A nanobody against a 5-formyltetrahydrofolate cyclo-ligase-like protein

The surface covered by the nanobody consisted mostly of loops, bordered by helix and strand, and mixed lysines and arginines with aromatic and aliphatic side chains. It belonged to 5-formyltetrahydrofolate cyclo-ligase-like isoform X2 from Liolophura japonica. All structures and binding effects described here were computed and would need confirming by experiment.

Target sequence: MVKHSYLPLDCLCLRQNRRLSLSIIQVHKSLLSLAMLLKMPQYQQSRRVSVFLSMKDEIQTHKIMEDLFSSRKDCFIPQYSKAGMKMVRLDSTADYNSLPETRWKIKQPALDDVREDALDTGGLDLILMPGLGFTKRGLRLGRGKGYYDNYLRLCRKKGSNPLTIALAYSVQILDDIPMSESDVPVDHVLFADKSEMRQ

Starting nanobody sequence: EVQLVESGGGLVQPGGSLRLSCAASDYIFIAYVIGWYRQAPGKGREFVAAISRYDITEYADSVKGRFTISRDNSKNTVYLQMNSLRAEDTAVYYCAAIPPFIDEVAYWGQGTQVTVSS

This is the structural model for those sequences.
């Protein structure tokens, strides 16, 4: 039972079909998920938003960052360390382009890059949530160590309760994911149906 | 608790070849960069090579051109093909799982001995 819930996405979707789905199809699916997000009243009303910096096989968030800047919303991005994760200000597209990459091509601010911490300046209204897989009910399979689960608990401790939204490819949607007591479900999961790929 | 299992170590003559294997659990193989470190007698562990799930590779300068890292997604296994082996390659080789966000090994294998001697 438990192995069934963890294995199908990890084994089948990411190993066997990933090459076929990482090209033009994923670009189109990203655009549909972006359109869905932009129509949400909760996104439109938000002011202080965190956005993850996408890995290759995730929904690409660059267009979301551009919308945040053009809409005069405050954009925050993850900064990881041994102590955990912070959400720190990103000022512009130029700021994004200047970010260093890890040797694995993951953009993030350097550890000694001192930036405004969202929790010190008013918290977040909305967090875009990354993951390897999601259920329609908001269960999330993360990339280990519980960075986002821990961050959400920290937000609540400081009196902040951001709305959480996941953008997912349809191949990332699972029937079930086992959750521990420390895991925090996502409030909304947005994904494009395959029938919406009529281009 | 065991997340990474190495195999393929042994005794080989200078100029010879060995192929190391590291089998990982499904989650570790997908979420982490998988690589190899080595520890010679009396020295600390040093980076050898690593490969991300997107086939991005890194090599230590001392092994470039002689070692090739690869992955087989159907077997959750990373391979280190070691050619043109030298006495200074003698070490315990450890498979390592490295988070892509921070430069810190999260999981180590138990190690496999490689000995290059005539």

Residues were numbered sequentially along each chain, without an antibody numbering scheme. Each candidate was made from, and compared with, the best design so far, termed the parent.

The first candidate combined Arg53 to Leu and Tyr54 to Phe in CDR2 with Phe101 to Leu in CDR3, which seemed to hurt predicted binding. In the parent, Arg53 and Tyr54 made a salt bridge and a hydrogen bond, respectively, to target Asp57, while Phe101 lay against target Met55, Tyr80, Ile106 and Arg143. The candidate could not be placed reliably on the target, so no single mutation could be blamed.

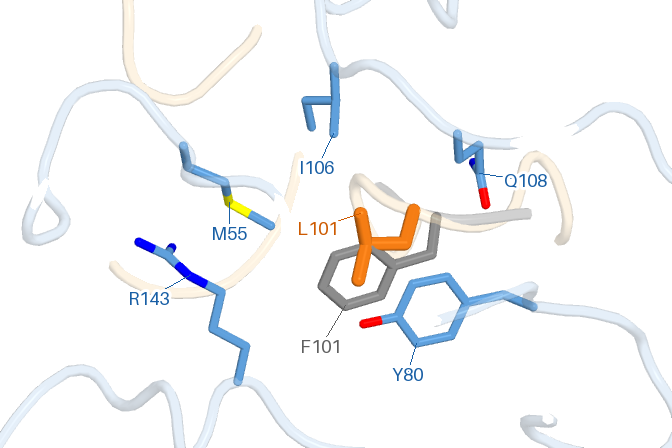
Phe101 to Leu near target Met55, Tyr80, Ile106 and Arg143, with the old side chain gray, the new one orange and the target blue. In every panel, a dashed line is a polar contact in that particular model; a bond that most other predictions lack is treated as absent in the text.

The form carrying Ile30 to Leu in CDR1 and Ala106 to Asp in CDR3 was predicted to grip the target more tightly, and became the parent. Leu30 kept target Leu14, exchanged Leu132 for Arg18 and gained a backbone hydrogen bond to Arg143. Asp106 reached target Lys145, where alanine had made no lasting contact, putting an acid beside a base. Either mutation could have supplied the gain.

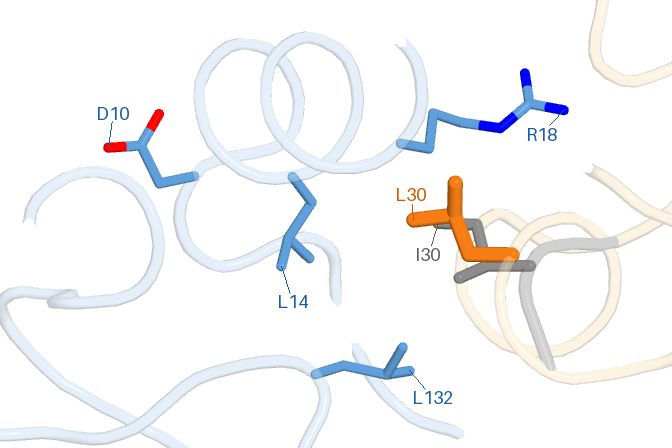
Ile30 to Leu near target Leu14, Arg18 and Leu132.

Relative to this parent, Val105 to Pro in CDR3 kept predicted affinity near baseline and was not retained. Neither residue engaged the target steadily, and losing the backbone hydrogen bond of neighbouring Asp106 had no evident cost.

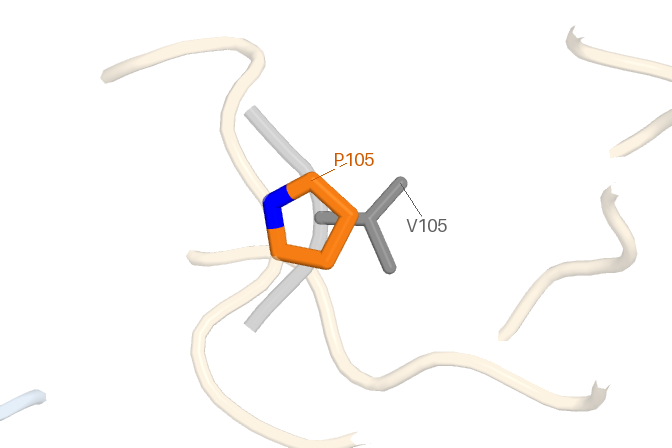
Val105 to Pro, with no target residue close enough to draw.

Glu58 to Ala in CDR2 seemed not to matter for predicted binding and was also set aside. Alanine still touched target Arg103 and Trp104, suggesting that the carboxylate added little, although the binder's Phe101 lost some packing.

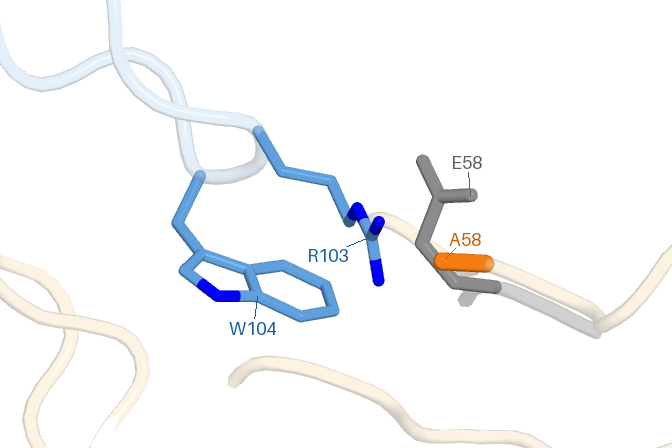
Glu58 to Ala beside target Arg103 and Trp104.

With Tyr27 to Phe and Val33 to Gln in CDR1, plus Phe101 to Met, the binder was expected to hold the target less tightly. Lacking a hydroxyl, Phe27 could not hydrogen-bond to the backbone of target Gly142 and Gly144. Gln33 stayed against target Trp104, while Met101 kept target Tyr80 but lost Ile106 and Arg143. The losses at 27 and 101 were both plausible causes.

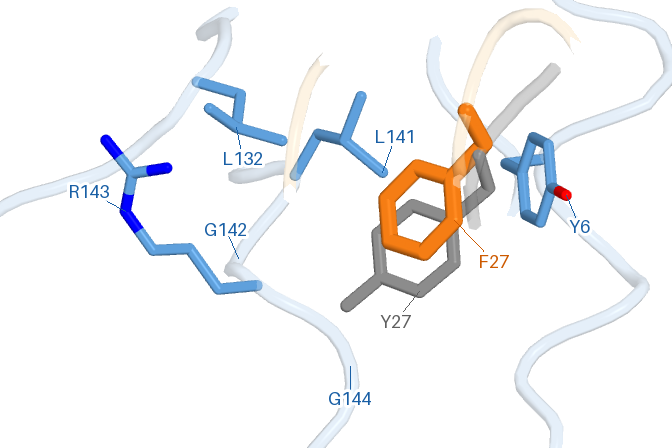
Tyr27 to Phe near target Leu132, Leu141, Gly142 and Gly144.

Ile51 to Val in CDR2, with Ile102 to Val and Tyr107 to Phe in CDR3, left predicted affinity about level, and the parent stood. Positions 51 and 107 gave up only glancing contacts. Val102 kept target Ser81 and added Tyr80, so the shorter side chain apparently sufficed.

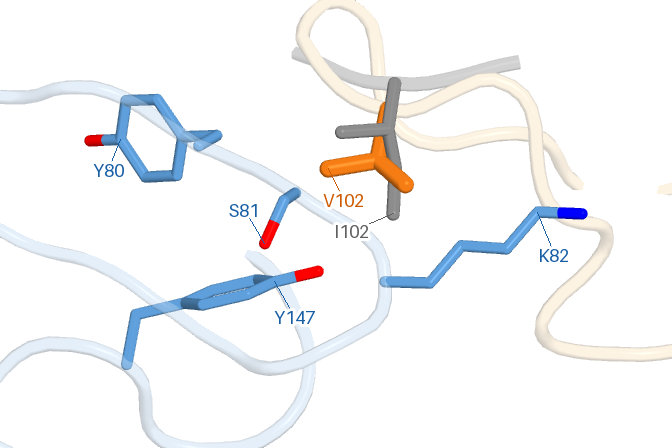
Ile102 to Val beside target Tyr80 and Ser81.

Leu30 to Arg with Tyr32 to Phe, both in CDR1, appeared to weaken modelled binding. Arg30 lost leucine's packing and backbone hydrogen bond and approached target Arg19, probably a repulsive pairing. Phe32 only grazed target Gly144, against which tyrosine had rested.

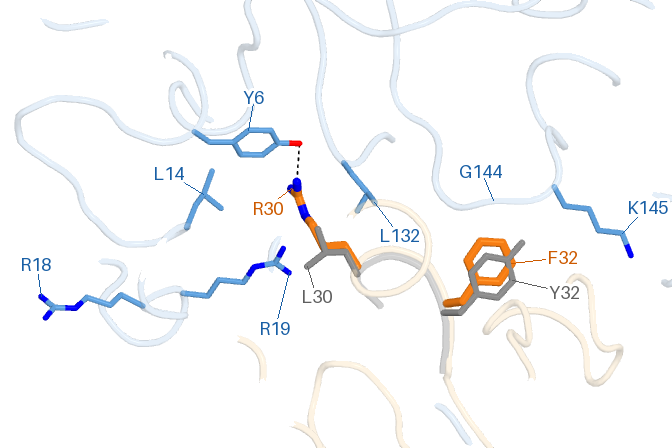
Leu30 to Arg and Tyr32 to Phe near target Arg18, Arg19 and Gly144.

The binder bearing Phe29 to Ala, Ser52 to Leu and Asp103 to Leu, one in each CDR, had a looser predicted grip. Position 29 made no stable contact either way, and position 52 remained on target Trp104. Leu103 traded a salt bridge with target Arg103 for packing on Trp104, perhaps a poor exchange, although removing the phenylalanine could also have disturbed CDR1.

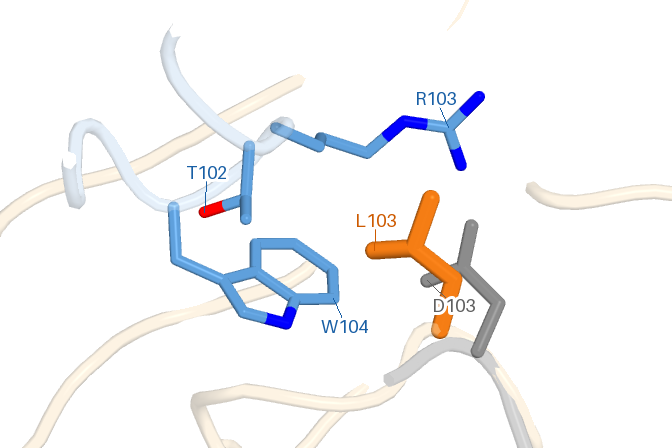
Asp103 to Leu beside target Arg103 and Trp104.

Against the same parent, Leu30 to Arg with Asp106 to Ala lowered predicted affinity. The binder shifted, and Arg30 formed a salt bridge with target Asp10 while again losing the hydrogen bond to Arg143. Ala106 still touched target Lys145 but no longer hydrogen-bonded to it. A new salt bridge thus did not guarantee a better interface.

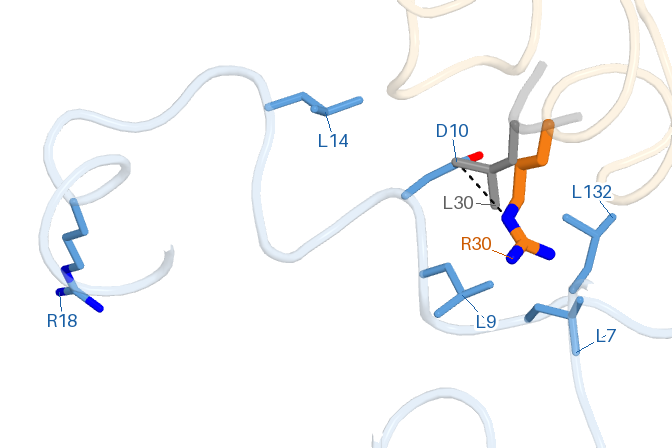
Leu30 to Arg near target Leu7, Leu9 and Asp10.

Ala50 to Gly in CDR2 seemed to help predicted binding and was carried forward. Glycine scarcely reached target Trp104, on which alanine had packed, but the binder's framework Phe47 now met that ring. Removing the methyl group probably let the tryptophan settle against a larger aromatic partner.

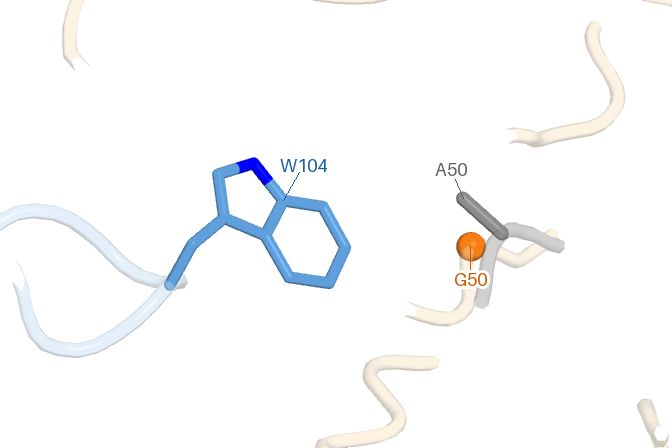
Ala50 to Gly beside target Trp104.

The form with Arg53 to Ser, Tyr54 to Asp and, in CDR3, Pro99 to Asp was modelled as gripping more tightly still, and became the parent. Ser53 gave up the salt bridge to target Asp57 but hydrogen-bonded to Arg143, which had previously faced a like charge. Asp54 bonded to the backbone of target Lys56, despite lying near the acidic Asp57. Where proline had only brushed target Trp104, Asp99 made a salt bridge with Lys145 and a hydrogen bond to Tyr147. Together the mutations plausibly suited this basic surface better, although their shares were not separated.

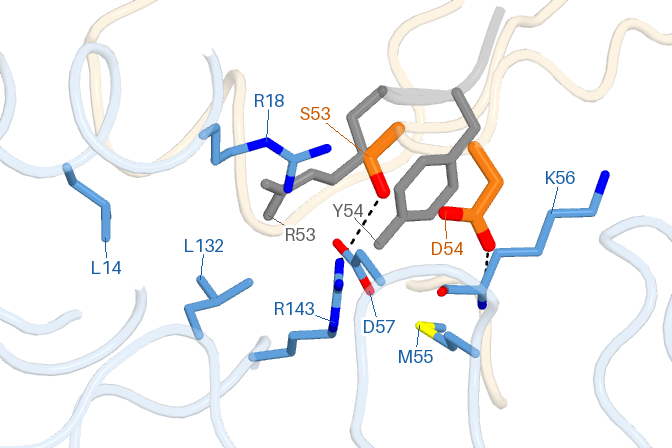
Tyr54 to Asp and Arg53 to Ser near target Lys56, Asp57 and Arg143.

Compared with that parent, Asp99 to Met with Asp106 to Trp reduced predicted affinity. Both aspartates had formed salt bridges with target Lys145. Their replacements packed on target Tyr147, and the tryptophan also on Gly144 and Lys145, but this apparently did not compensate for leaving the lysine without an acidic partner.

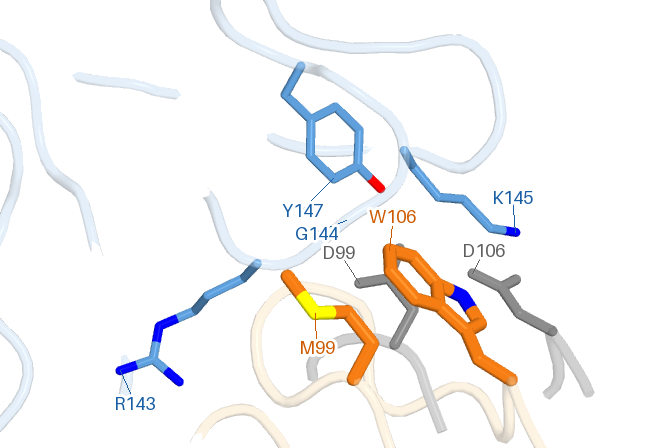
Asp106 to Trp and Asp99 to Met near target Lys145 and Tyr147.

Leu30 to Asp, Asp54 to Tyr and Asp99 to Leu together seemed to make little difference to predicted binding and were not kept. Asp30 preserved the backbone bond to target Arg143 and added a salt bridge with Arg18. Tyr54 packed on target Met55 and Asp57 and bonded to the Trp104 backbone, while Leu99 merely packed on Lys145. Gains may have offset losses, and the binder's Asp106 remained available to the lysine.

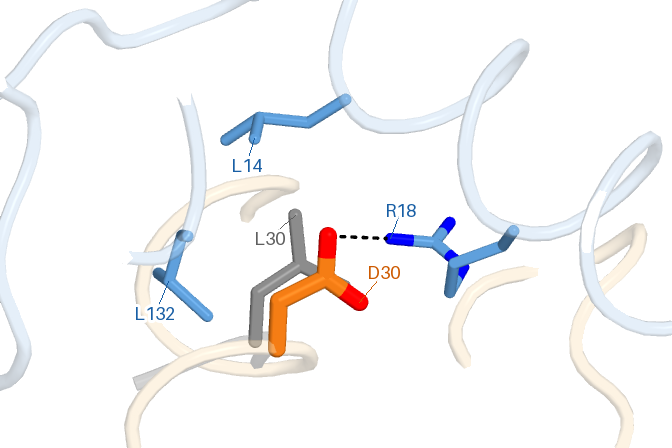
Leu30 to Asp near target Leu14, Arg18 and Leu132.

The binder with Asp26 to Thr, Ser52 to Asn and Ile98 to Lys, again one per CDR, was predicted to grip less tightly. Thr26 lost target Cys11, Asn52 made only marginal contacts, and Lys98 brought positive charge near target Arg103. Repulsion there may have driven the accompanying shift in pose, which took the binder's Phe47 and Pro100 off target Trp104.

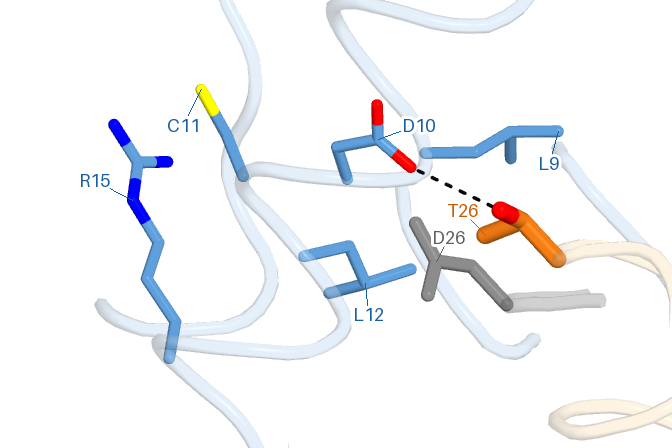
Asp26 to Thr near target Asp10, Cys11 and Arg15.

Phe101 to Ile alone lowered predicted affinity from the parent's level. Isoleucine kept target Tyr80 and the backbone hydrogen bond to Gln108 but lost Met55, Ile106, Arg143 and Tyr147. The pose moved, and the binder's Asp99 also left Tyr147. A branched aliphatic group apparently could not span the site that the ring had filled.

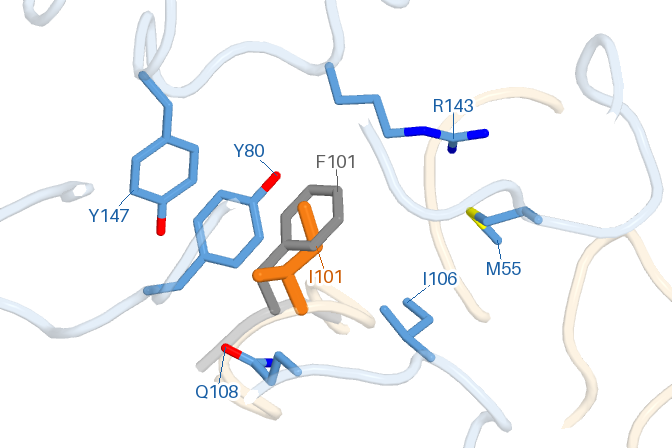
Phe101 to Ile among target Met55, Tyr80, Ile106, Arg143 and Tyr147.

The best design overall therefore carried Ile30 to Leu, Ala50 to Gly, Arg53 to Ser, Tyr54 to Asp, Pro99 to Asp and Ala106 to Asp. Its interface was modelled with confidence, and it was predicted to bind far better than the starting nanobody.

Final nanobody sequence: EVQLVESGGGLVQPGGSLRLSCAASDYIFLAYVIGWYRQAPGKGREFVAGISSDDITEYADSVKGRFTISRDNSKNTVYLQMNSLRAEDTAVYYCAAIDPFIDEVDYWGQGTQVTVSS

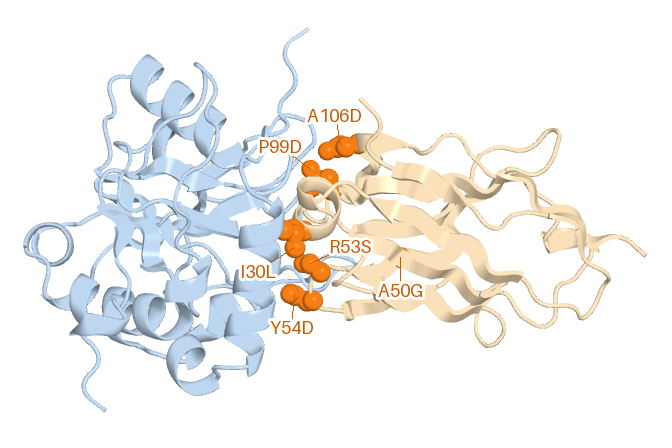
The final complex, with the target pale blue, the binder pale orange and side chains differing from the start as orange spheres.

For this target, the predictions most directly favored an aromatic ring at binder position 101 and glycine at 50, which apparently gave Phe47 access to target Trp104. Evidence from combined mutations supported Tyr27 against the target backbone at Gly142 and Gly144, a small polar residue at 53 beside Arg143, an acid at 103 for Arg103, and an acid facing Lys145 from 106, possibly reinforced from 99. Positions 58, 102 and 105 tolerated the substitutions tried, and position 30 appeared to accept leucine or aspartate. The predictions argued against positive charge at 30 or 98, aliphatic replacements for Phe101, and exchanging both acids near target Lys145 for hydrophobic side chains.